# Replacements in a minibinder against a YHS domain protein

The starting design was a helical minibinder of 88 residues that had no reliably predicted position on its target, a YHS domain protein from Paracoccaceae. Nothing was measured in the laboratory: structures and outcomes alike were computed.

Target sequence, possibly one domain of the protein: MTLTRRSFTTLAVASFAMPAFAATEPRWFNAGDDLATSGRDVVAYFSLGNEDGVMGSDAHSTEHKGTIFHFANAENLATFKADPDKYAPRFGGYCAFAMSKGYFAPGDPDAWTVHEGALYLNASKAIRARWALRRASHIASGDTNWMNHFPGER

Starting design: MSEEEKEEMARRIARKYRRKLRRFARENNITITRREFRRAIKFIYIIAKDSDGLTDEELAVLVREGFERPAKVILKQALKRQRAAAAQ

In silico complex, binder last:
């Protein structure tokens, strides 16, 4: 196993080939359609119990930092516009567990957690359960790793 | 379980899912870049190495459920890229 087949844990990927590609990962995970959280209303998560995310629509839409967000109603759209960084998913909507390890993996919009006023996604509900066992530690590591990939971003 | 045992188990699991990912892509005519493939397999390796307090059975369930959704998303992204390139 050399640099060309190296694990994703290699930080000095071919001196700079992998870090350069990692630095070009999209700011947002959007499954290829420029739509955050696959169209779930990110404001709605903050009032849900443990349900799956609520679908928004293009009738209530805005762009934030290069991706599109949909909302279920005009009230949630207005709430988001008043404070987008509060409601946008942390780590760009990528899996918070993977980000705690410094890697990018898809976030599942139905594997979510609102914790201390911030929205996090995980790759699956099973990974969410694992992440939650050491949530504070994973968030702290994820914040550090995110800042290394996108300095000055939330 | 020792770090060596965790590493060995993680490699075995990753080999199994490497074959499953290649089969799925082939069956669906999806061309996966080396980067996309490594990203999917790396996540399995990370999960497998973070196995403290789990039985082998519990870990196998976690890996199966934690892998299949992210791999399918990555394959969908690869397919979209492939179709967009063919339309040009």
């Amino acid at each position: 196993m050399t640099l060309t087949r190296r694990s994703f844990t290699t930080l000095a990927v071919a001196s700079f080939a992998m870090p350069a590609f990692a630095a070009t990962e999209p700011r947002w995970f959007n499954a290829g359609d420029d739509l955050a959280t696959s169209g779930r209303d990110v404001v709605a998560y903050f009032s849900l119990g443990n349900e799956d995310g609520v679908m928004g629509s293009d009738a209530h839409s805005t762009e934030h930092k290069g991706t599109i967000f949909h909302f279920a109603n005009a009230e949630n759209l207005a709430t988001f516009k008043a404070d987008p960084d509060k409601y946008a998913p942390r780590f760009g909507g990528y899996c918070a567990f993977a980000m705690s390890k410094g890697y990018f993996a898809p976030g599942d919009p139905d594997a979510w957690t609102v914790h201390e006023g911030a929205l996090y996604l995980n790759a699956s509900k099973a990974i969410r359960a694992r992440w939650a066992l050491r949530r504070a530690s994973h968030i702290a590591s994820g914040d550090t790793n995110w800042m290394n990939h996108f300095p000055g971003e939330r | 379980m020792s770090e060596e045992e965790k590493e060995e188990m993680a490699r075995r699991i990753a080999r199994k899912y490497r074959r499953k990912l290649r089969r799925f892509a082939r069956e669906n005519n999806i061309t996966i870049t080396r980067r996309e493939f490594r990203r999917a397999i790396k996540f399995i390796y990370i999960i497998a190495k973070d196995s403290d307090g789990l039985t082998d059975e519990e870990l196998a369930v976690l890996v199966r459920e934690g892998f299949e959704r992210p791999a399918k998303v990555i394959l969908k992204q690869a397919l979209k890229r492939q179709r967009a390139a063919a339309a040009q």

Each design was made from, and compared with, the best one so far, called the current lead.

## 1. R35W

Binder R35, in helix 2, had no assignable contacts. The predicted affinity with R35W showed no real departure from the current lead. The binder's position remained uncertain.

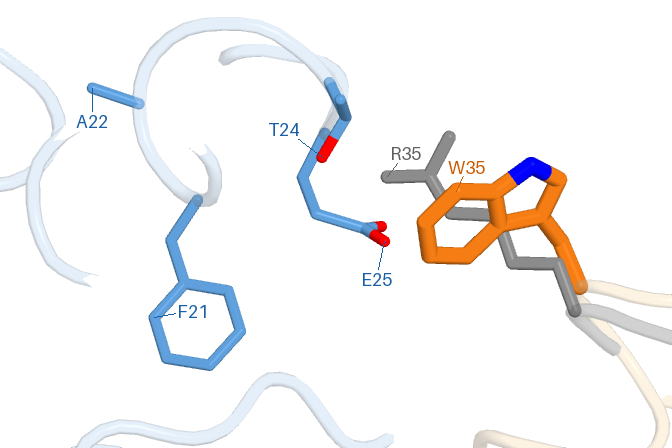
R35W, with the old side chain in gray, the new one in orange, and target F21, A22, T24 and E25 in blue. Throughout, dashed lines are the polar contacts of just the one model drawn; some don't hold up in repeat predictions, and the text doesn't count them.

## 2. F43Y

This replacement added a hydroxyl to binder F43, in helix 2, whose partners were undefined. Versus the current lead, the F43Y variant was predicted to be the weaker binder. No dependable complex emerged to explain why, though a hydroxyl can be costly in nonpolar surroundings.

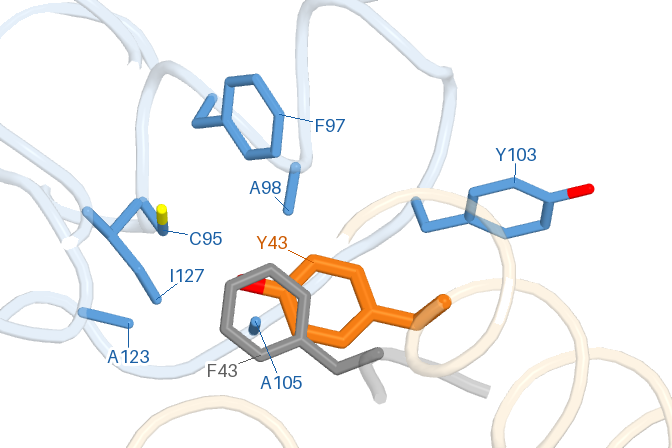
F43Y with target C95, F97, A98, Y103, A105, A123 and I127.

## 3. R35F

Binder R35, still without defined contacts, became phenylalanine. Checked in silico, R35F looked like a wash. Neither aromatic residue tried here settled the binder on the target.

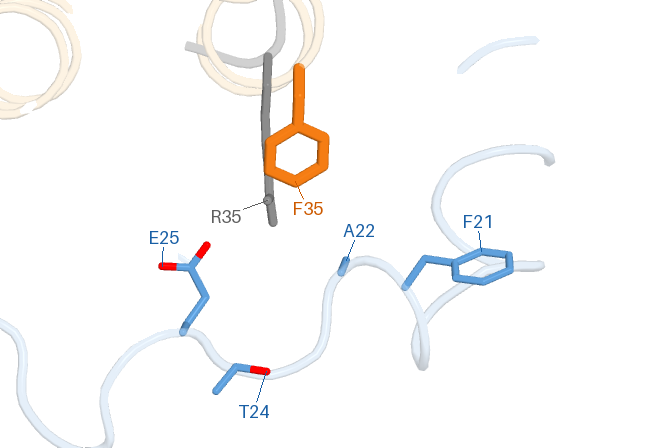
R35F with target F21, A22, T24 and E25.

## 4. I47A

Binder I47, in helix 2 and with no established partners, was trimmed to alanine. The predicted grip of the I47A variant on the target loosened. Its placement stayed unresolved, so lost hydrophobic surface was only a possible cause.

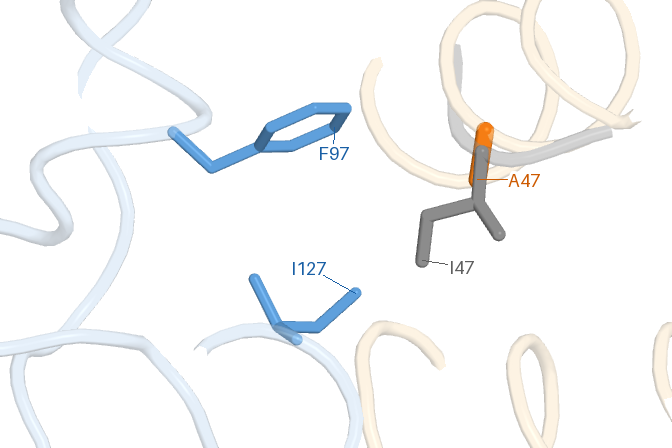
I47A with target F97 and I127.

## 5. K42I/D50G

This design removed the charges of binder K42, in helix 2, and D50, in the following loop, neither of which had assignable contacts. Modelling suggested that K42I/D50G loosened binding relative to the current lead. There was no reliable complex to interpret, and the two effects could not be separated.

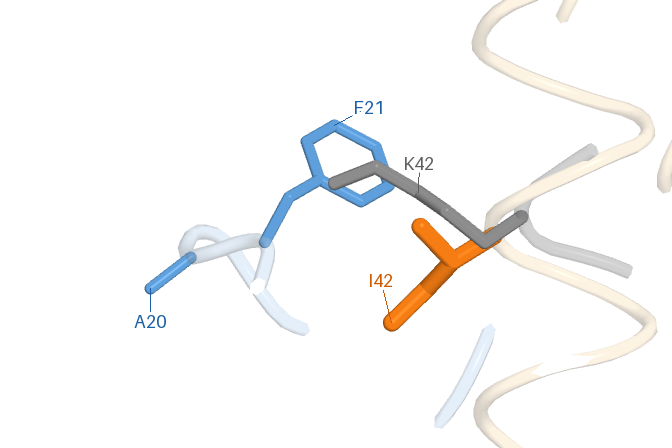
K42I with target A20 and F21, the old binder laid onto the new pose.

## 6. L62I

Binder L62, in helix 3 and likewise without defined partners, was exchanged for its isomer. L62I was predicted to favor binding strongly, and this design became the current lead. The binder now took a well-defined position, with I62 grazing target A126 and I127. Such light contact did not explain so large a gain; branching nearer the backbone may have changed how the helix settled.

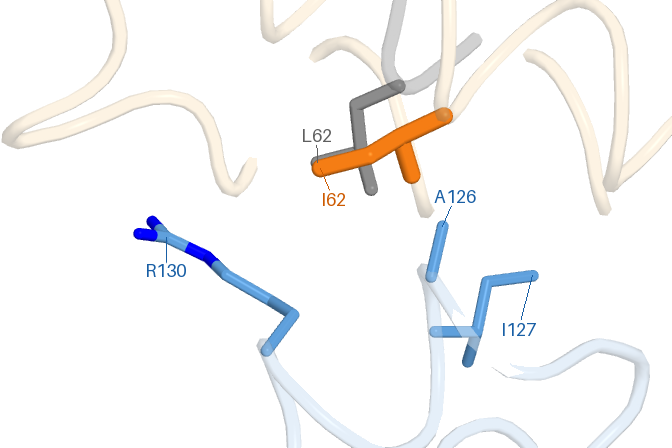
L62I with target A126, I127 and R130.

## 7. V73H

Binder V73, in helix 3, rested against target F29 and P106. The predicted affinity with V73H showed a steep decline from the current lead. The binder could no longer be placed reliably, suggesting that the larger, polar histidine suited this nonpolar patch poorly.

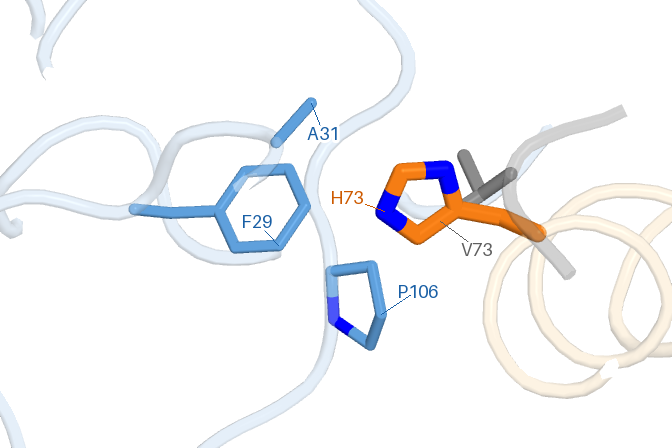
V73H with target F29, A31 and P106.

## 8. K76F

Binder K76, in helix 3, lay against target A31 and formed a salt bridge with target D33. Versus the current lead, the K76F variant was predicted to be a much weaker binder. Its position became uncertain. Either the lost charge or the bulky ring could have been responsible, and this design alone could not distinguish them.

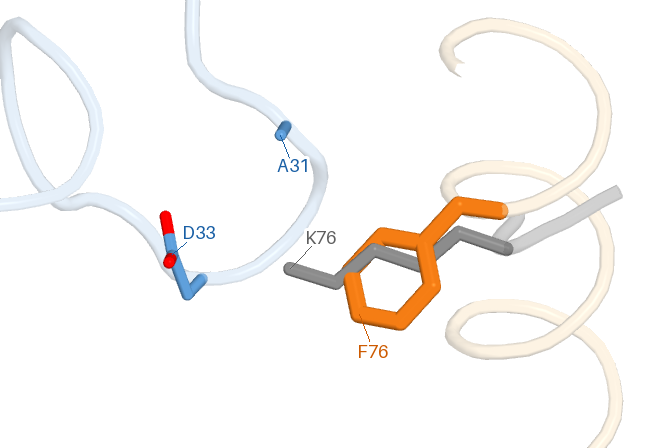
K76F with target A31 and D33.

## 9. D50E

Binder D50, in the loop, leaned on target F97 and held target R130 through a salt bridge and a backbone hydrogen bond. Checked in silico, D50E looked like a major downgrade. No dependable complex remained. Since glutamate kept the charge, the likely difficulty was its extra length or its effect on the loop's shape.

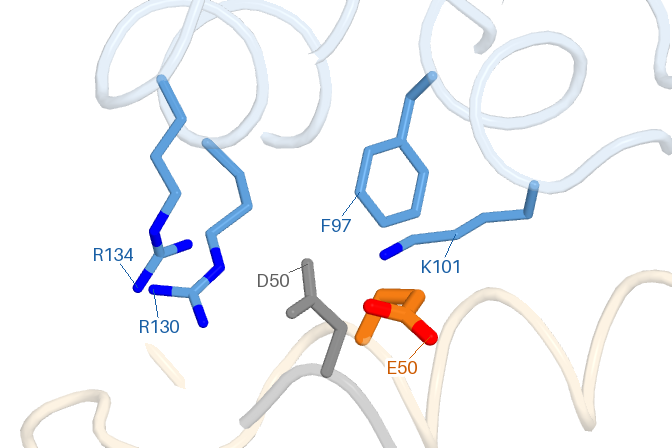
D50E with target F97, K101, R130 and R134, the variant laid onto the earlier design's pose.

## 10. E65D

Binder E65, in helix 3, sat against target S124 and formed hydrogen bonds to it and to the backbone of target A126. The predicted grip of the E65D variant loosened sharply. D65 touched target A126 but made neither hydrogen bond, and the salt bridge from binder K76 to target D33 also disappeared. Aspartate was probably too short to reach the same partners.

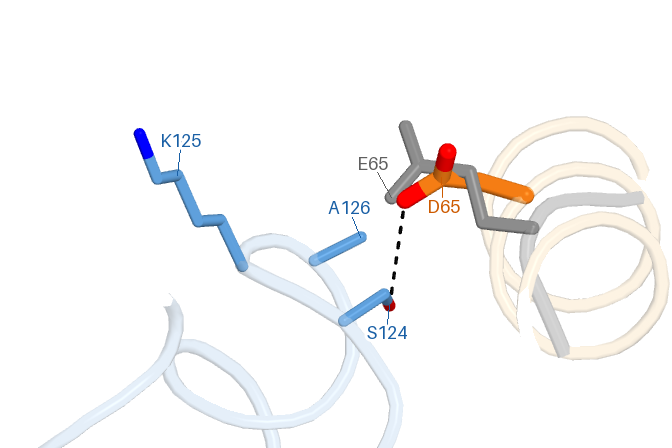
E65D with target S124, K125 and A126.

## 11. S51N

Binder S51, in the loop, only brushed target R130. The modeled complex suggested that S51N tightened binding, and the replacement joined L62I in the current lead. N51 met target R130 just as lightly, while binder F43 gained contact with target C95. The local contacts did not explain the benefit, which may have been indirect.

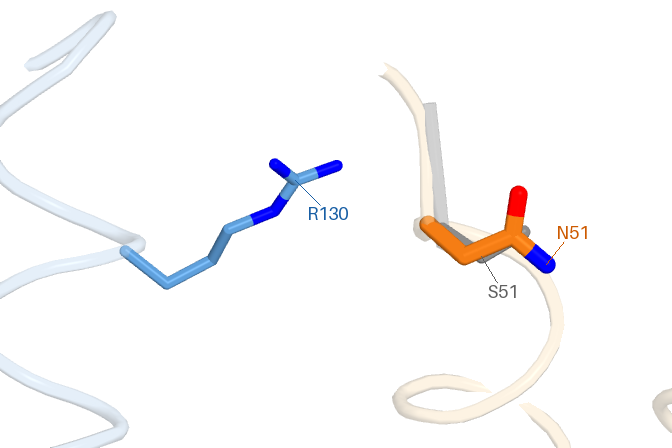
S51N with target R130.

## 12. P70Y

Binder P70, within helix 3, rested on target P106. P70Y was predicted to favor binding and was carried forward. Y70 covered both target A105 and P106. Binder I47 gained contact with target I127, while binder F43 lost target C95. Binder R69 formed a salt bridge with target D108 in place of its packing there and its hydrogen bond to the target G107 backbone. The ring's broader surface may have helped, as may removing a proline from a helix.

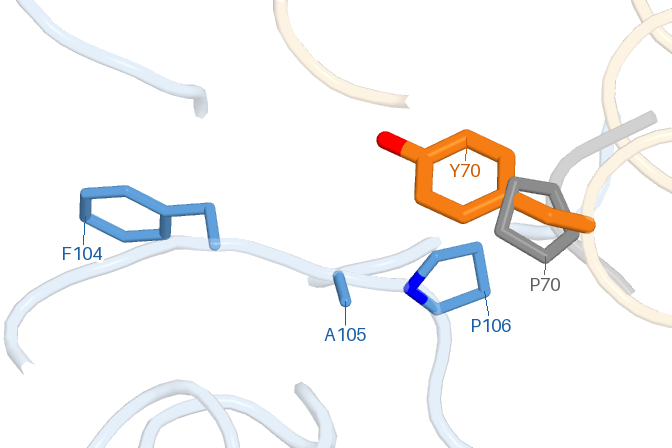
P70Y with target F104, A105 and P106.

## 13. E65F

In the current lead, binder E65 made only glancing contact with target S124 and A126. The predicted affinity with E65F showed a large decline. The binder lost its defined position. Together with E65D, this suggested that the site needed both the reach and the polarity of glutamate.

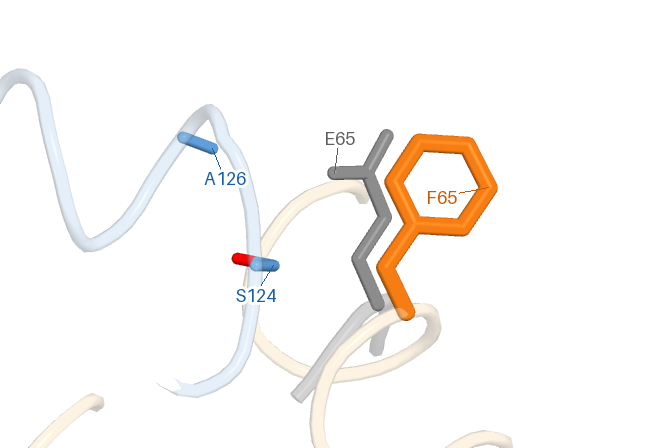
E65F with target S124 and A126.

## 14. K76V

Binder K76 still touched target A31 and paired with target D33. Versus the current lead, the K76V variant was predicted to be about as good a binder, and it was not retained. V76 skimmed target A31 and G32. Binder R69 traded its salt bridge for its earlier contacts with target G107 and D108. The charge at position 76 thus seemed dispensable, pointing to bulk as the trouble with K76F, although that was tested in an earlier lead.

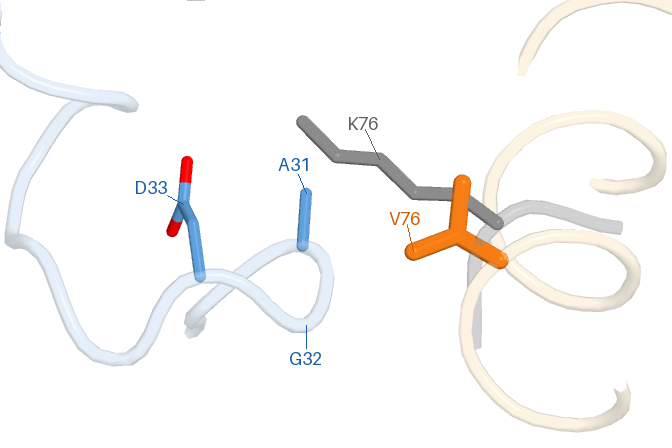
K76V with target A31, G32 and D33.

## 15. I47Y

Binder I47, in helix 2, lay against target I127. Checked in silico, I47Y looked like a severe downgrade. Y47 reached target F97 as well as I127, and binder I62 and R69 gained packing against target I127 and D108, respectively. However, binder F43 lost target A98 and I127, and binder Q77 lost its hydrogen bond to the target N30 backbone. The ring probably crowded F43. Given I47A, a medium-sized hydrophobic residue appeared to fit best.

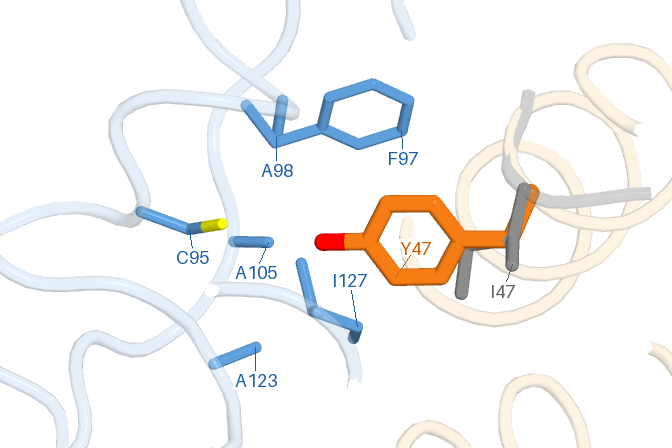
I47Y with target C95, F97, A98, A105, A123 and I127.

## 16. K76I/Q77R

In helix 3, binder K76 contacted target A31 and D33, while binder Q77 formed a hydrogen bond to the target N30 backbone. The predicted grip of the K76I/Q77R variant tightened, and it became the current lead. I76 kept the A31 contact without the D33 salt bridge, and R77 preserved the hydrogen bond. Binder I62 gained packing against target A126, and binder R69 against target D108 and A123, while binder K80 stopped resting on target G32. A closer overall fit may explain the gain, but neither replacement could be credited alone.

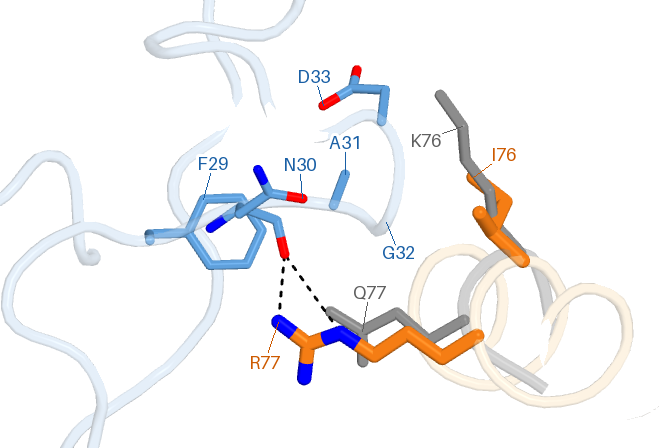
K76I/Q77R with target F29, N30, A31, G32 and D33.

## 17. D52L

Binder D52, in the loop, formed a hydrogen bond to target R130 through its own backbone. The modeled complex suggested that D52L left binding essentially unchanged, so the current lead stood. L52 made no consistent target contact. The salt bridge from binder D50 to target R130 was lost, as was the packing of binder I47 and I62 against target F97 and A126, respectively. A new hydrogen bond from binder N51 to target R130 may have compensated.

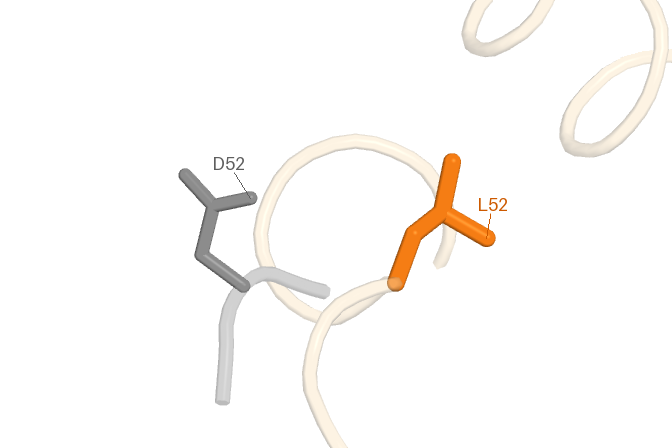
D52L, the old binder laid onto the new pose, with no target residue close enough to be drawn.

## Final design

The best design overall was design 16, carrying S51N/L62I/P70Y/K76I/Q77R. It was predicted to bind far better than the starting design, with a confidently modeled interface.

Final sequence: MSEEEKEEMARRIARKYRRKLRRFARENNITITRREFRRAIKFIYIIAKDNDGLTDEELAVIVREGFERYAKVILIRALKRQRAAAAQ

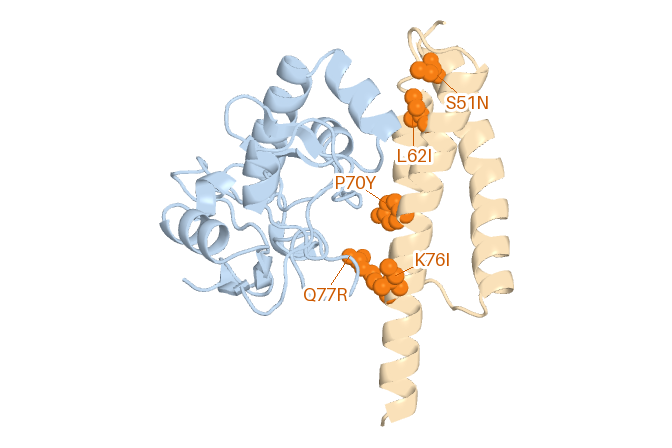
The whole final complex, with the target in pale blue, the binder in pale orange, and side chains that differ from the start as orange spheres.

## What the predictions favored

The predictions favored a closely fitted hydrophobic center. Binder F43 lay among target C95, A98, A105, A123 and I127, with binder I47 against target F97 and I127, and binder I62 against target A126 and I127. Isoleucine was preferred to leucine at 62, and to both alanine and tyrosine at 47. Along helix 3, the favored residues were an aromatic Y70 over target A105 and P106, and a compact, nonpolar V73 against target F29, A31 and P106.

Around this center, acidic side chains of particular lengths were preferred: aspartate at binder 50 for target R130, and glutamate at binder 65 for target S124 and the A126 backbone. Asparagine was favored at binder 51, and I76 and R77 as a pair, while position 52 tolerated leucine. Binder R35 and R39 formed salt bridges with target E25, though their value in the final complex was untested.

The predictions argued against a hydroxyl on binder F43, histidine at 73, the aromatic residues tried at 47, 65 and 76, and exchanging aspartate and glutamate at 50 or 65.